# Minibinder edits against a DUF3211 domain-containing protein

The target is a DUF3211 domain-containing protein from Candidatus Aramenus sulfurataquae.

Target sequence: MIIEVVFRLTHETDAFLKVVSDPSFLIPKAFPPVYSVEVNESRFVAYGKYMGMPFTISGNVFTGENSVIYAFTLSAKGGKGSGRLTVSALGESGSIKLDFEGFMHRLVGTFLIRKWLENFAKNLNEEVRLERIKRKI

Starting binder: MSEEEREDEEEVLEELRGVKEMIKGIEKNGGIDPEFIRRYLELLSKLFKKSPVVQSRIRFLLRLLEEAERRRREEEED

Predicted structure:
Amino acid sequence: MIIEVVFRLTHETDAFLKVVSDPSFLIPKAFPPVYSVEVNESRFVAYGKYMGMPFTISGNVFTGENSVIYAFTLSAKGGKGSGRLTVSALGESGSIKLDFEGFMHRLVGTFLIRKWLENFAKNLNEEVRLERIKRKI
Amino acid sequence: MSEEEREDEEEVLEELRGVKEMIKGIEKNGGIDPEFIRRYLELLSKLFKKSPVVQSRIRFLLRLLEEAERRRREEEED
């Protein structure tokens, strides 16, 4: 499954990528069923519950010059999956790309995940603005 | 109906074909929890309240799910 959303970016690249490279900021906003994230350096573990089914997303964050990549494994009762979430920033344009394979994408479905990512992208400039104020950056 | 709403409807109908195959597999593999499938179908029903085609497909799938659950219980008793 591959989903890509493009949006207008109103932040400087460095500031934007610094905010979205934080799993505690990004993961719950991109995947609303996530309620808790633990971070240790580049590693993260996210905990969520979807339709009564608990799940875990674990992985690493890799930051590049114009992008941040979340490489992760999703685990739940009944299956596992693996994926990559890439957030890119080039000039006044940003993108979010999810490449995911596994059990869960068949149940949640591309439609719902696309709607989550579209909503995340729609609100992202404002959410980053608020976070930058909070962090004084 | 907007173009985005039409595209959403087409996408979810294709996904519901996949849900049908998952329901058929419940008896054979002990696959996905039937209650999870039920909750997912109910969520889609709420999101597509105004789509008769989606509603009809979901009602059919809910009946198939109940039937698959019943047959699985009968096999466990044998």

All structures and binding effects described here are computed, not measured.

## Contacts around the target's Phe111

The first candidate carries L44M in binder helix 2, where Leu44 only grazes the target's Phe111. If this edit is applied, predicted binding stays about flat. Met44 rests against Phe111, and the binder's Val12 also gains contact with the ring, but these additions bring no clear benefit. The starting design remains the parent.

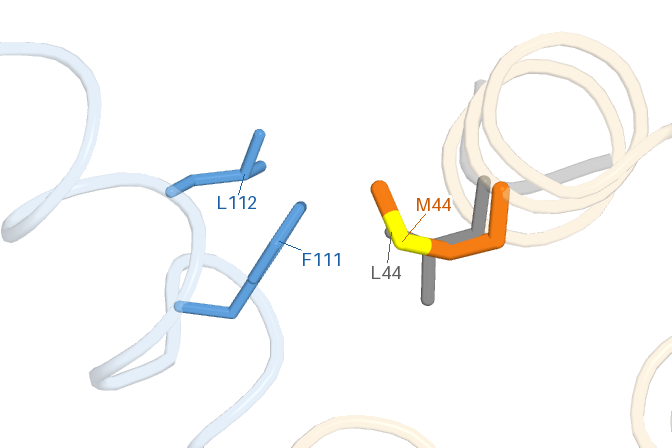
L44M beside the target's Phe111 and Leu112, with the old side chain in gray, the new one in orange and target residues in blue. Throughout, dashed lines are the polar contacts of just the one model drawn; the text goes by what most predictions agree on, which may be fewer bonds.

D8F changes an aspartate in binder helix 1 that lies against the target's Phe111 and forms a salt bridge with its Lys115. The sequence containing D8F is predicted to bind more loosely, and the edit is dropped. The variant cannot be placed reliably on the target. Phenylalanine cannot pair with a lysine's charge, which suggests that the salt bridge matters more here than added nonpolar surface.

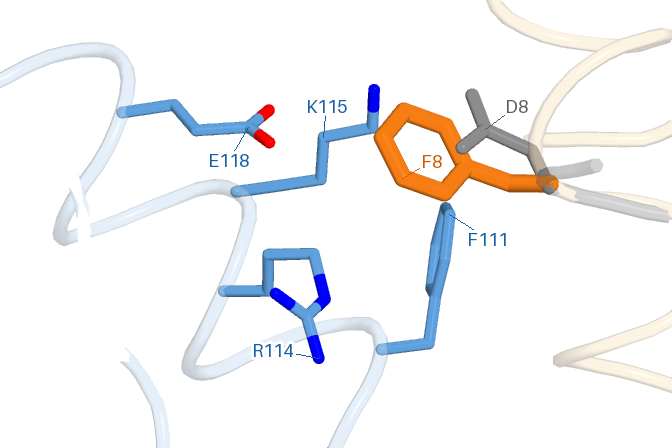
D8F, overlaid on the parent's pose, with the target's Phe111, Arg114, Lys115 and Glu118.

E15P alters Glu15 of binder helix 1, which contacts the target's Gly109, Thr110 and Phe111 and hydrogen-bonds to the backbone of the latter two. If we introduce E15P, we expect looser binding, so the parent is kept. No dependable binding geometry emerges. Proline has no side-chain group to accept those hydrogen bonds and tends to distort a helix, and either could contribute.

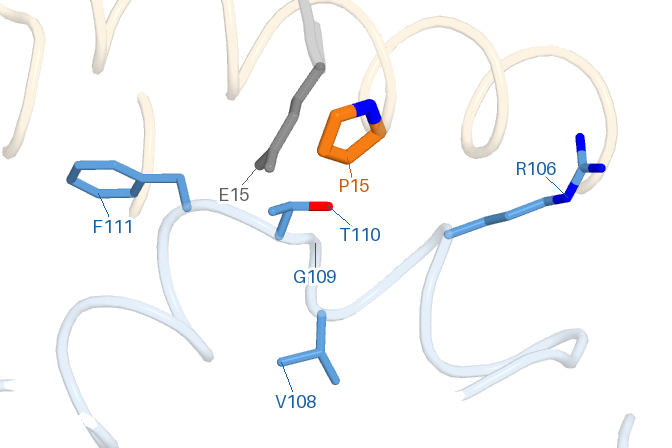
E15P near the target's Gly109, Thr110 and Phe111.

## The binding face of helix 1

M22T replaces a binder methionine that leans on the target's Arg106 and Leu107. Assuming the binder acquires M22T, the modelled complex is more stable, and this candidate becomes the parent. Thr22 makes only glancing contact with Arg106, so the contacts do not explain the gain. A smaller side chain may let neighboring residues settle more comfortably.

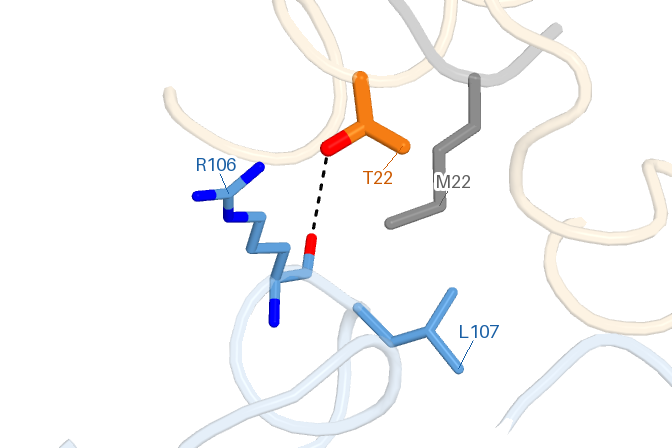
M22T with the target's Arg106 and Leu107.

D8R returns to the binder aspartate that touches the target's Phe111 and pairs with its Lys115. The D8R variant is predicted to bind far less avidly than the parent and is set aside. Its position on the target is uncertain. Arginine would put a positive charge near Lys115, and together with D8F the result suggests that this site prefers an acid.

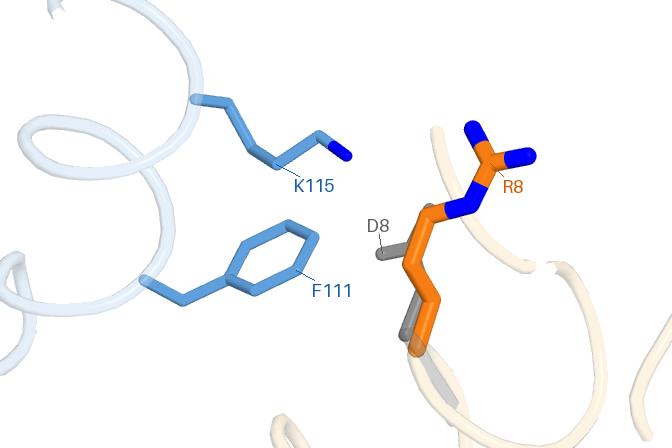
D8R, overlaid on the parent's pose, with the target's Phe111 and Lys115.

The next candidate combines D8S, E11Y and R39N. The binder's Asp8 and Glu11 both touch the target's Phe111 and form salt bridges with its Lys115 and Arg114, respectively. Arg39, in binder helix 2, lies along the target's Met51 and hydrogen-bonds to its backbone. The predicted effect on affinity is strongly detrimental, and none of the edits is retained. The model finds no trustworthy arrangement of the complex. Removing both acids is a plausible cause, but no single edit can be blamed.

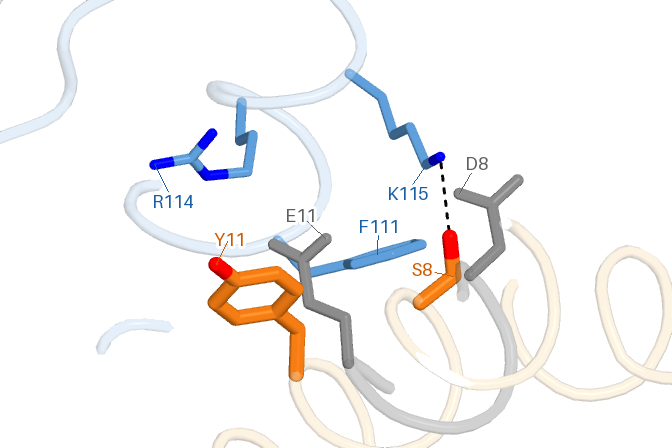
E11Y and D8S with the target's Phe111, Arg114 and Lys115.

E15D shortens the binder glutamate that, in this parent, touches the target's Gly109 and hydrogen-bonds to the backbone of Gly109, Thr110 and Phe111. If E15D is applied, predicted binding goes up sharply, and the candidate becomes the parent. Asp15 keeps the bonds to Thr110 and Phe111 and sits against Gly109 and Thr110, while the binder's Leu44 gains contact with the target's Leu112.

The target's Thr110 and Phe111 begin a helical stretch, where exposed backbone NH groups are natural partners for a carboxylate. Aspartate probably caps this stretch with less flexibility than glutamate, and its shorter reach may draw the chains closer.

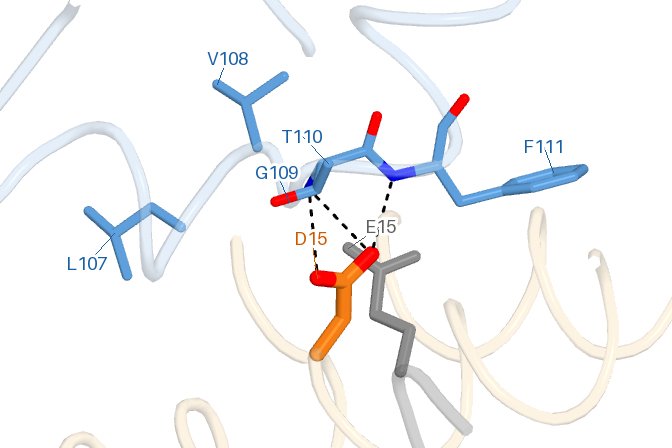
E15D with the target's Gly109, Thr110 and Phe111.

V12Y enlarges a valine in binder helix 1 that rests on the target's Phe111. The sequence containing V12Y is expected to bind much more loosely, leaving the parent unchanged. No well-defined complex is obtained. Tyrosine likely crowds the space that the Phe111 ring occupies.

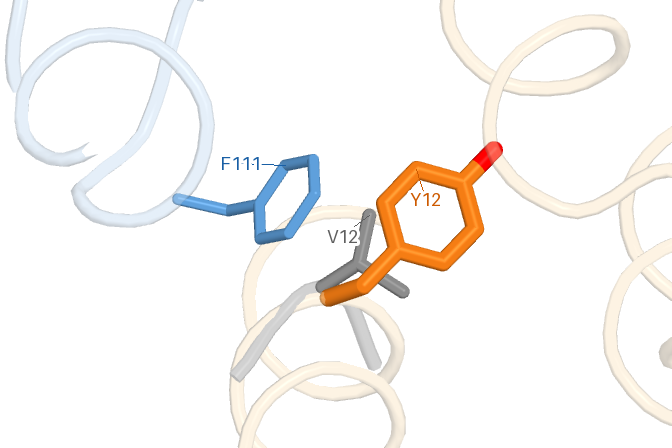
V12Y beside the target's Phe111.

## Helix 2 and the connecting loop

Y40I changes Tyr40 in binder helix 2, which contacts the target's Val108 and Leu112 and hydrogen-bonds to the Val108 backbone. If we introduce Y40I, we expect steady binding, and the parent stands. Ile40 loses the hydrogen bond but meets the target's Tyr50, Met51 and Leu112, and the binder's Leu44 gains contact with the target's Phe111. The tyrosine hydroxyl therefore appears dispensable.

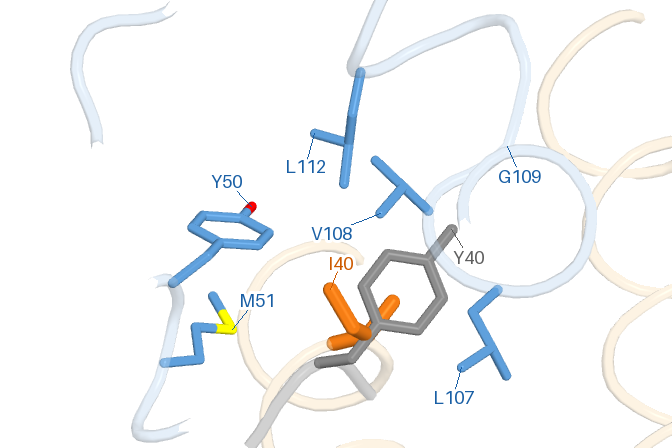
Y40I among the target's Tyr50, Met51, Val108 and Leu112.

Y40L places leucine at the same binder position, in place of the tyrosine that engages the target's Val108 and Leu112. Assuming the binder acquires Y40L, the modelled complex is about as stable as before, and Tyr40 is kept. Leu40 has firm contact only with the target's Met51. This nonpolar patch seems to accept several hydrophobic shapes without a strong preference.

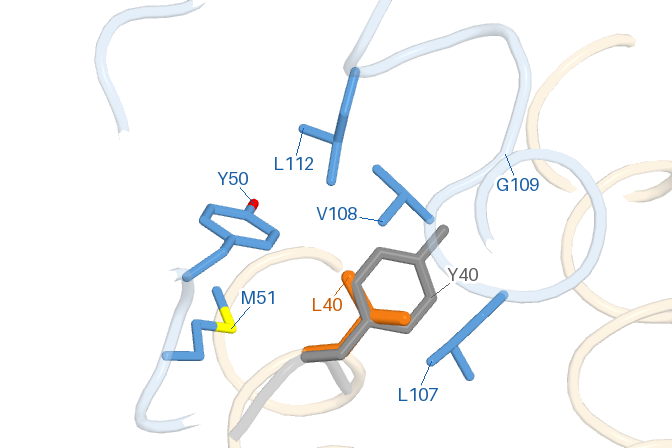
Y40L among the target's Tyr50, Met51, Val108 and Leu112.

Another candidate joins E11D, G31E and Y40L. The binder's Glu11 contacts the target's Thr110, Phe111 and Arg114, forming a salt bridge with the arginine. Gly31, in the binder's loop, brushes the target's Lys77 and Gly78, and Tyr40 engages Val108 and Leu112 as before. This variant is predicted to bind far less avidly than the parent and is not carried forward.

Asp11 keeps the salt bridge but loses the other contacts, Glu31 remains marginal, and Leu40 again meets the target's Met51. Since Y40L alone is neutral, the loss presumably involves one of the other edits or the combination.

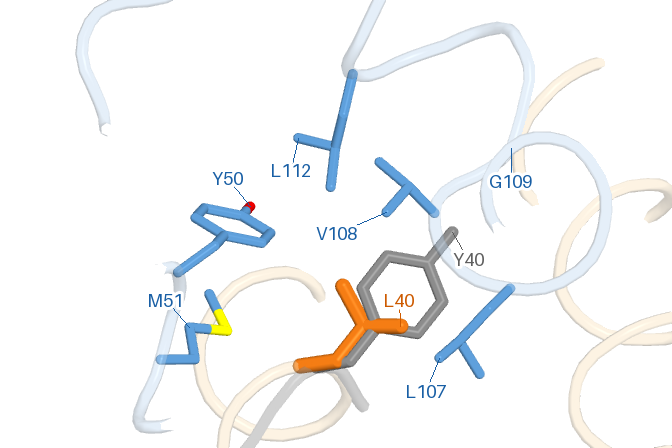
Y40L, one edit of this combination, with the target's Tyr50, Met51, Val108 and Leu112.

G31E is next made alone, at the binder glycine that skims the target's Lys77 and Gly78. No clear effect on affinity is expected, and the parent is retained. Glu31 lies against Gly78 but forms no salt bridge with Lys77, as suits a tolerant position at the rim. With G31E and Y40L each neutral, suspicion for the preceding loss falls on E11D, although the edits could also interact.

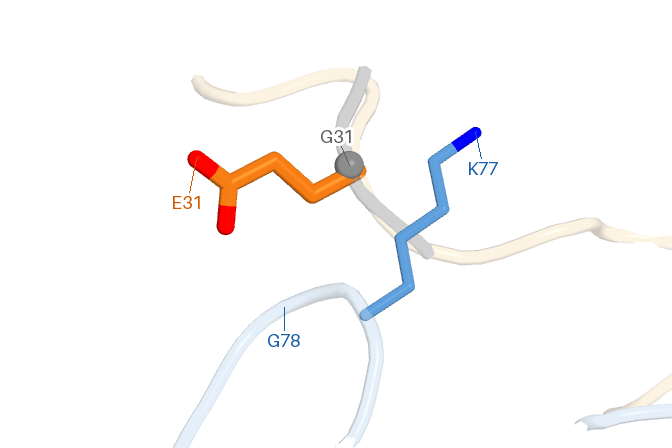
G31E near the target's Lys77 and Gly78.

## Polar and nonpolar contacts across both helices

E4D, D15T and L44A are introduced together. In binder helix 1, Glu4 forms a salt bridge with the target's Lys115, and Asp15 bonds to the backbone of its Thr110 and Phe111. The binder's Leu44 contacts the target's Leu112. If these edits are applied, predicted binding goes down steeply, and all are discarded. The variant has no reliable placement. Loss of the capping carboxylate is a reasonable suspect, but alanine also removes nonpolar bulk, and the effects cannot be separated.

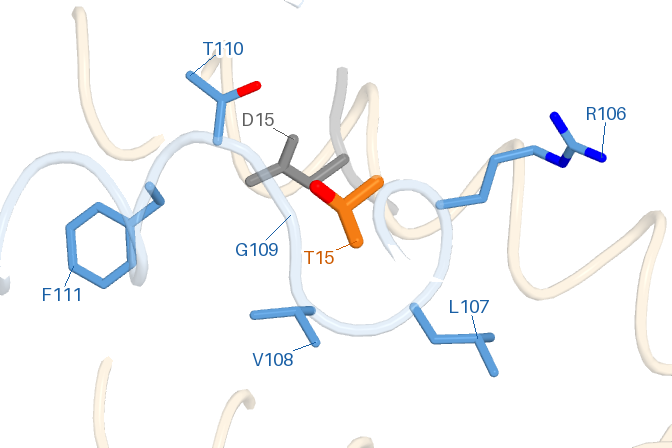
D15T, one edit of this combination, with the target's Gly109, Thr110 and Phe111.

The following candidate carries E21D, I32V and Y40L. Glu21 in binder helix 1 has no persistent target contact, Ile32 in the loop rests on the target's Phe103 and Leu107, and Tyr40 engages its Val108 and Leu112. The sequence containing these edits is predicted to bind with roughly unchanged tightness, so the parent stays. Asp21 likewise makes no lasting contact, Val32 keeps only Phe103, and Leu40 touches its surroundings lightly. This part of the interface appears to tolerate some loss of packing.

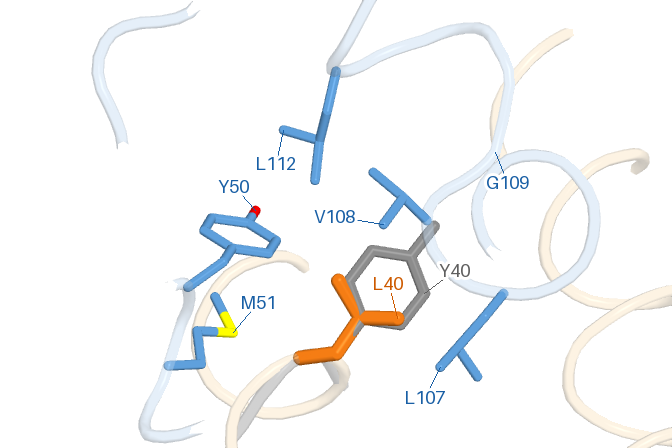
Y40L, made alongside E21D and I32V, with the target's Tyr50, Met51, Leu107, Val108 and Leu112.

D15I replaces the binder aspartate that sits on the target's Gly109 and Thr110 and bonds to the backbone of Thr110 and Phe111. If we introduce D15I, we expect much looser binding, and Asp15 is kept. How the variant would dock is unresolved. Isoleucine would leave the target's backbone NH groups without a side-chain partner, and a need for a carboxylate fits every residue tried at this position.

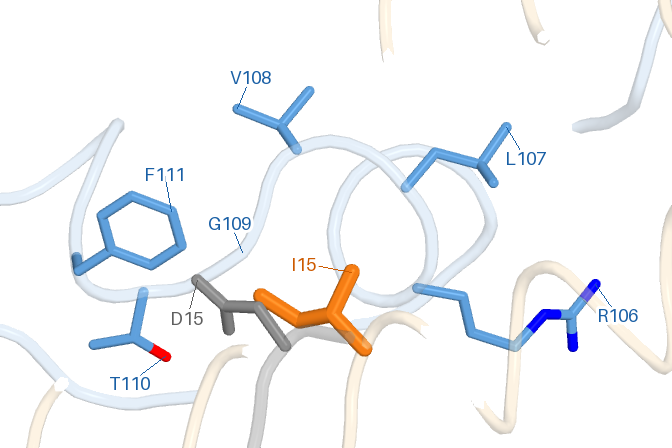
D15I with the target's Gly109, Thr110 and Phe111.

F36W enlarges Phe36 in binder helix 2, which nestles among the target's Tyr50, Met51, Met53 and Leu107. Assuming the binder acquires F36W, the modelled complex is about as stable as before, and the edit is not adopted. Trp36 keeps these contacts and adds a hydrogen bond to the Tyr50 backbone. There seems to be room for the larger ring, though the new bond may only replace one made to water.

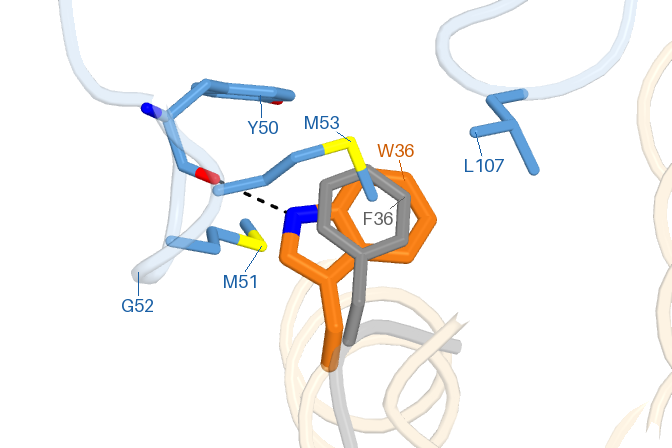
F36W among the target's Tyr50, Met51, Met53 and Leu107.

F36M, L43H and L47I all fall in binder helix 2. Phe36 occupies the patch just described, Leu43 contacts the target's Met51 and Leu112, and Leu47 only just reaches its Phe111 and Leu112. This variant is predicted to bind more avidly than the parent and replaces it.

Met36 keeps the target's Tyr50, Met53 and Leu107 and exchanges Met51 for Met104. His43 preserves the leucine's contacts, while the binder's Ile47 and Leu44 both now press on the target's Phe111. A flexible methionine and fuller enclosure of Phe111 may each help, but the gain belongs to the edits as a set.

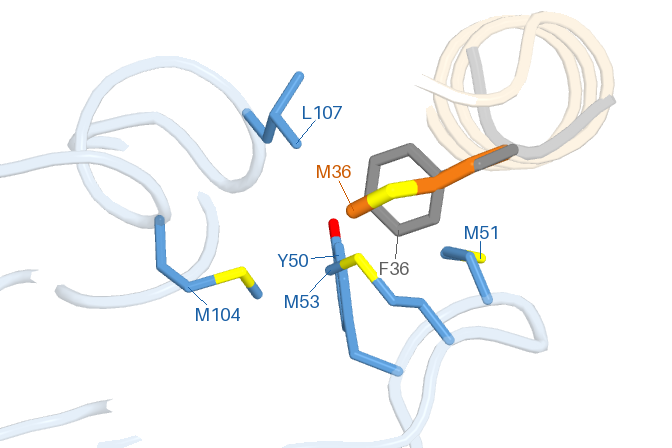
F36M, one edit of this combination, with the target's Tyr50, Met51, Met53, Met104 and Leu107.

## The acidic contacts of helix 1

E4D shortens a binder glutamate that pairs with the target's Lys115 but also lies near the like-charged Glu118. No clear effect on affinity is expected, and the parent is kept. Asp4 has no lasting contact with the target. The lost attraction may be offset by relief from repulsion, and the binder's Asp8 offers Lys115 another partner.

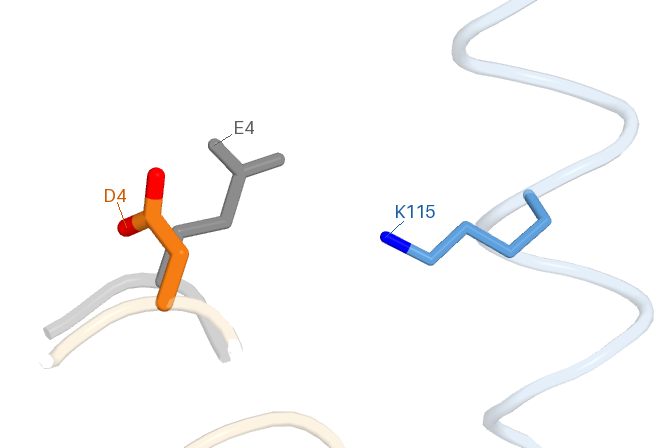
E4D near the target's Lys115.

E11D is made alone, at the binder glutamate that lies across the target's Thr110, Phe111 and Arg114 and forms a salt bridge with Arg114. If this edit is applied, predicted binding goes down, so Glu11 stays. Asp11 retains the salt bridge and the Phe111 contact but no longer rests against Thr110 or the body of Arg114. Glutamate's extra methylene probably supplies useful packing, consistent with the loss in the earlier combination containing E11D.

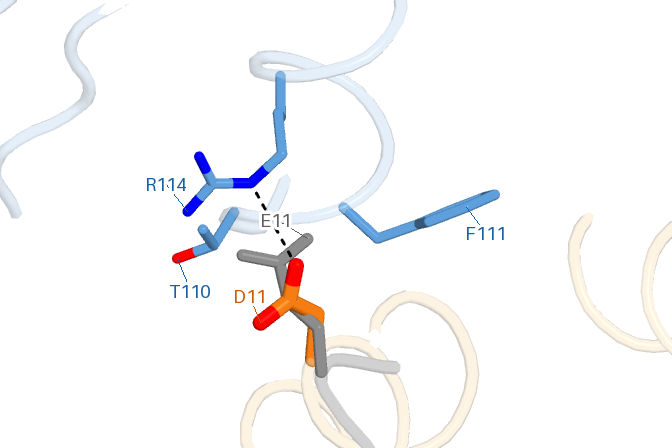
E11D with the target's Thr110, Phe111 and Arg114.

## The assembled interface

The best design overall carries E15D, M22T, F36M, L43H and L47I. It is predicted to bind far better than the starting design, and its interface is modelled with confidence.

Final binder: MSEEEREDEEEVLEDLRGVKETIKGIEKNGGIDPEMIRRYLEHLSKIFKKSPVVQSRIRFLLRLLEEAERRRREEEED

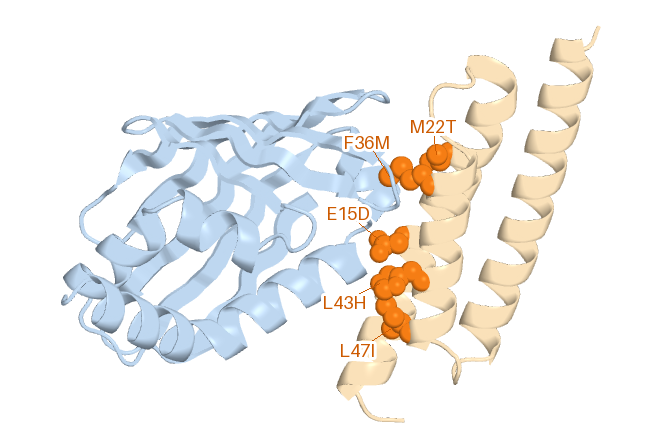
The final complex, with the target in pale blue, the binder in pale orange and side chains that differ from the start as orange spheres.

## What the target wants from a binder

The predictions favor a carboxylate at binder position 15, facing the backbone of the target's Thr110 and Phe111, with aspartate well ahead of glutamate. They also favor Asp8 opposite the target's Lys115 and the longer Glu11 opposite its Arg114. The salt bridge from the binder's Glu4 appears optional.

The target's Phe111 is the nonpolar center, surrounded in the best model by the binder's Val12, Leu44, Ile47 and Phe48 as well as Asp8 and Glu11. Binder positions 32, 36, 40 and 43 cover the adjoining patch, which includes the target's Tyr50, Met51, Met53, Leu107 and Leu112, while the binder's Arg39 bonds to the Met51 backbone. This region accepts varied, mostly hydrophobic side chains. Met36, His43 and Ile47 are favored as a group, and threonine is preferred to methionine at position 22.

The predictions argue against proline or isoleucine at binder position 15, an aromatic or positive residue at 8, a shortened acid at 11 and a bulky ring at 12. Added contacts at 31, 36 or 44 do not by themselves guarantee a gain in predicted binding.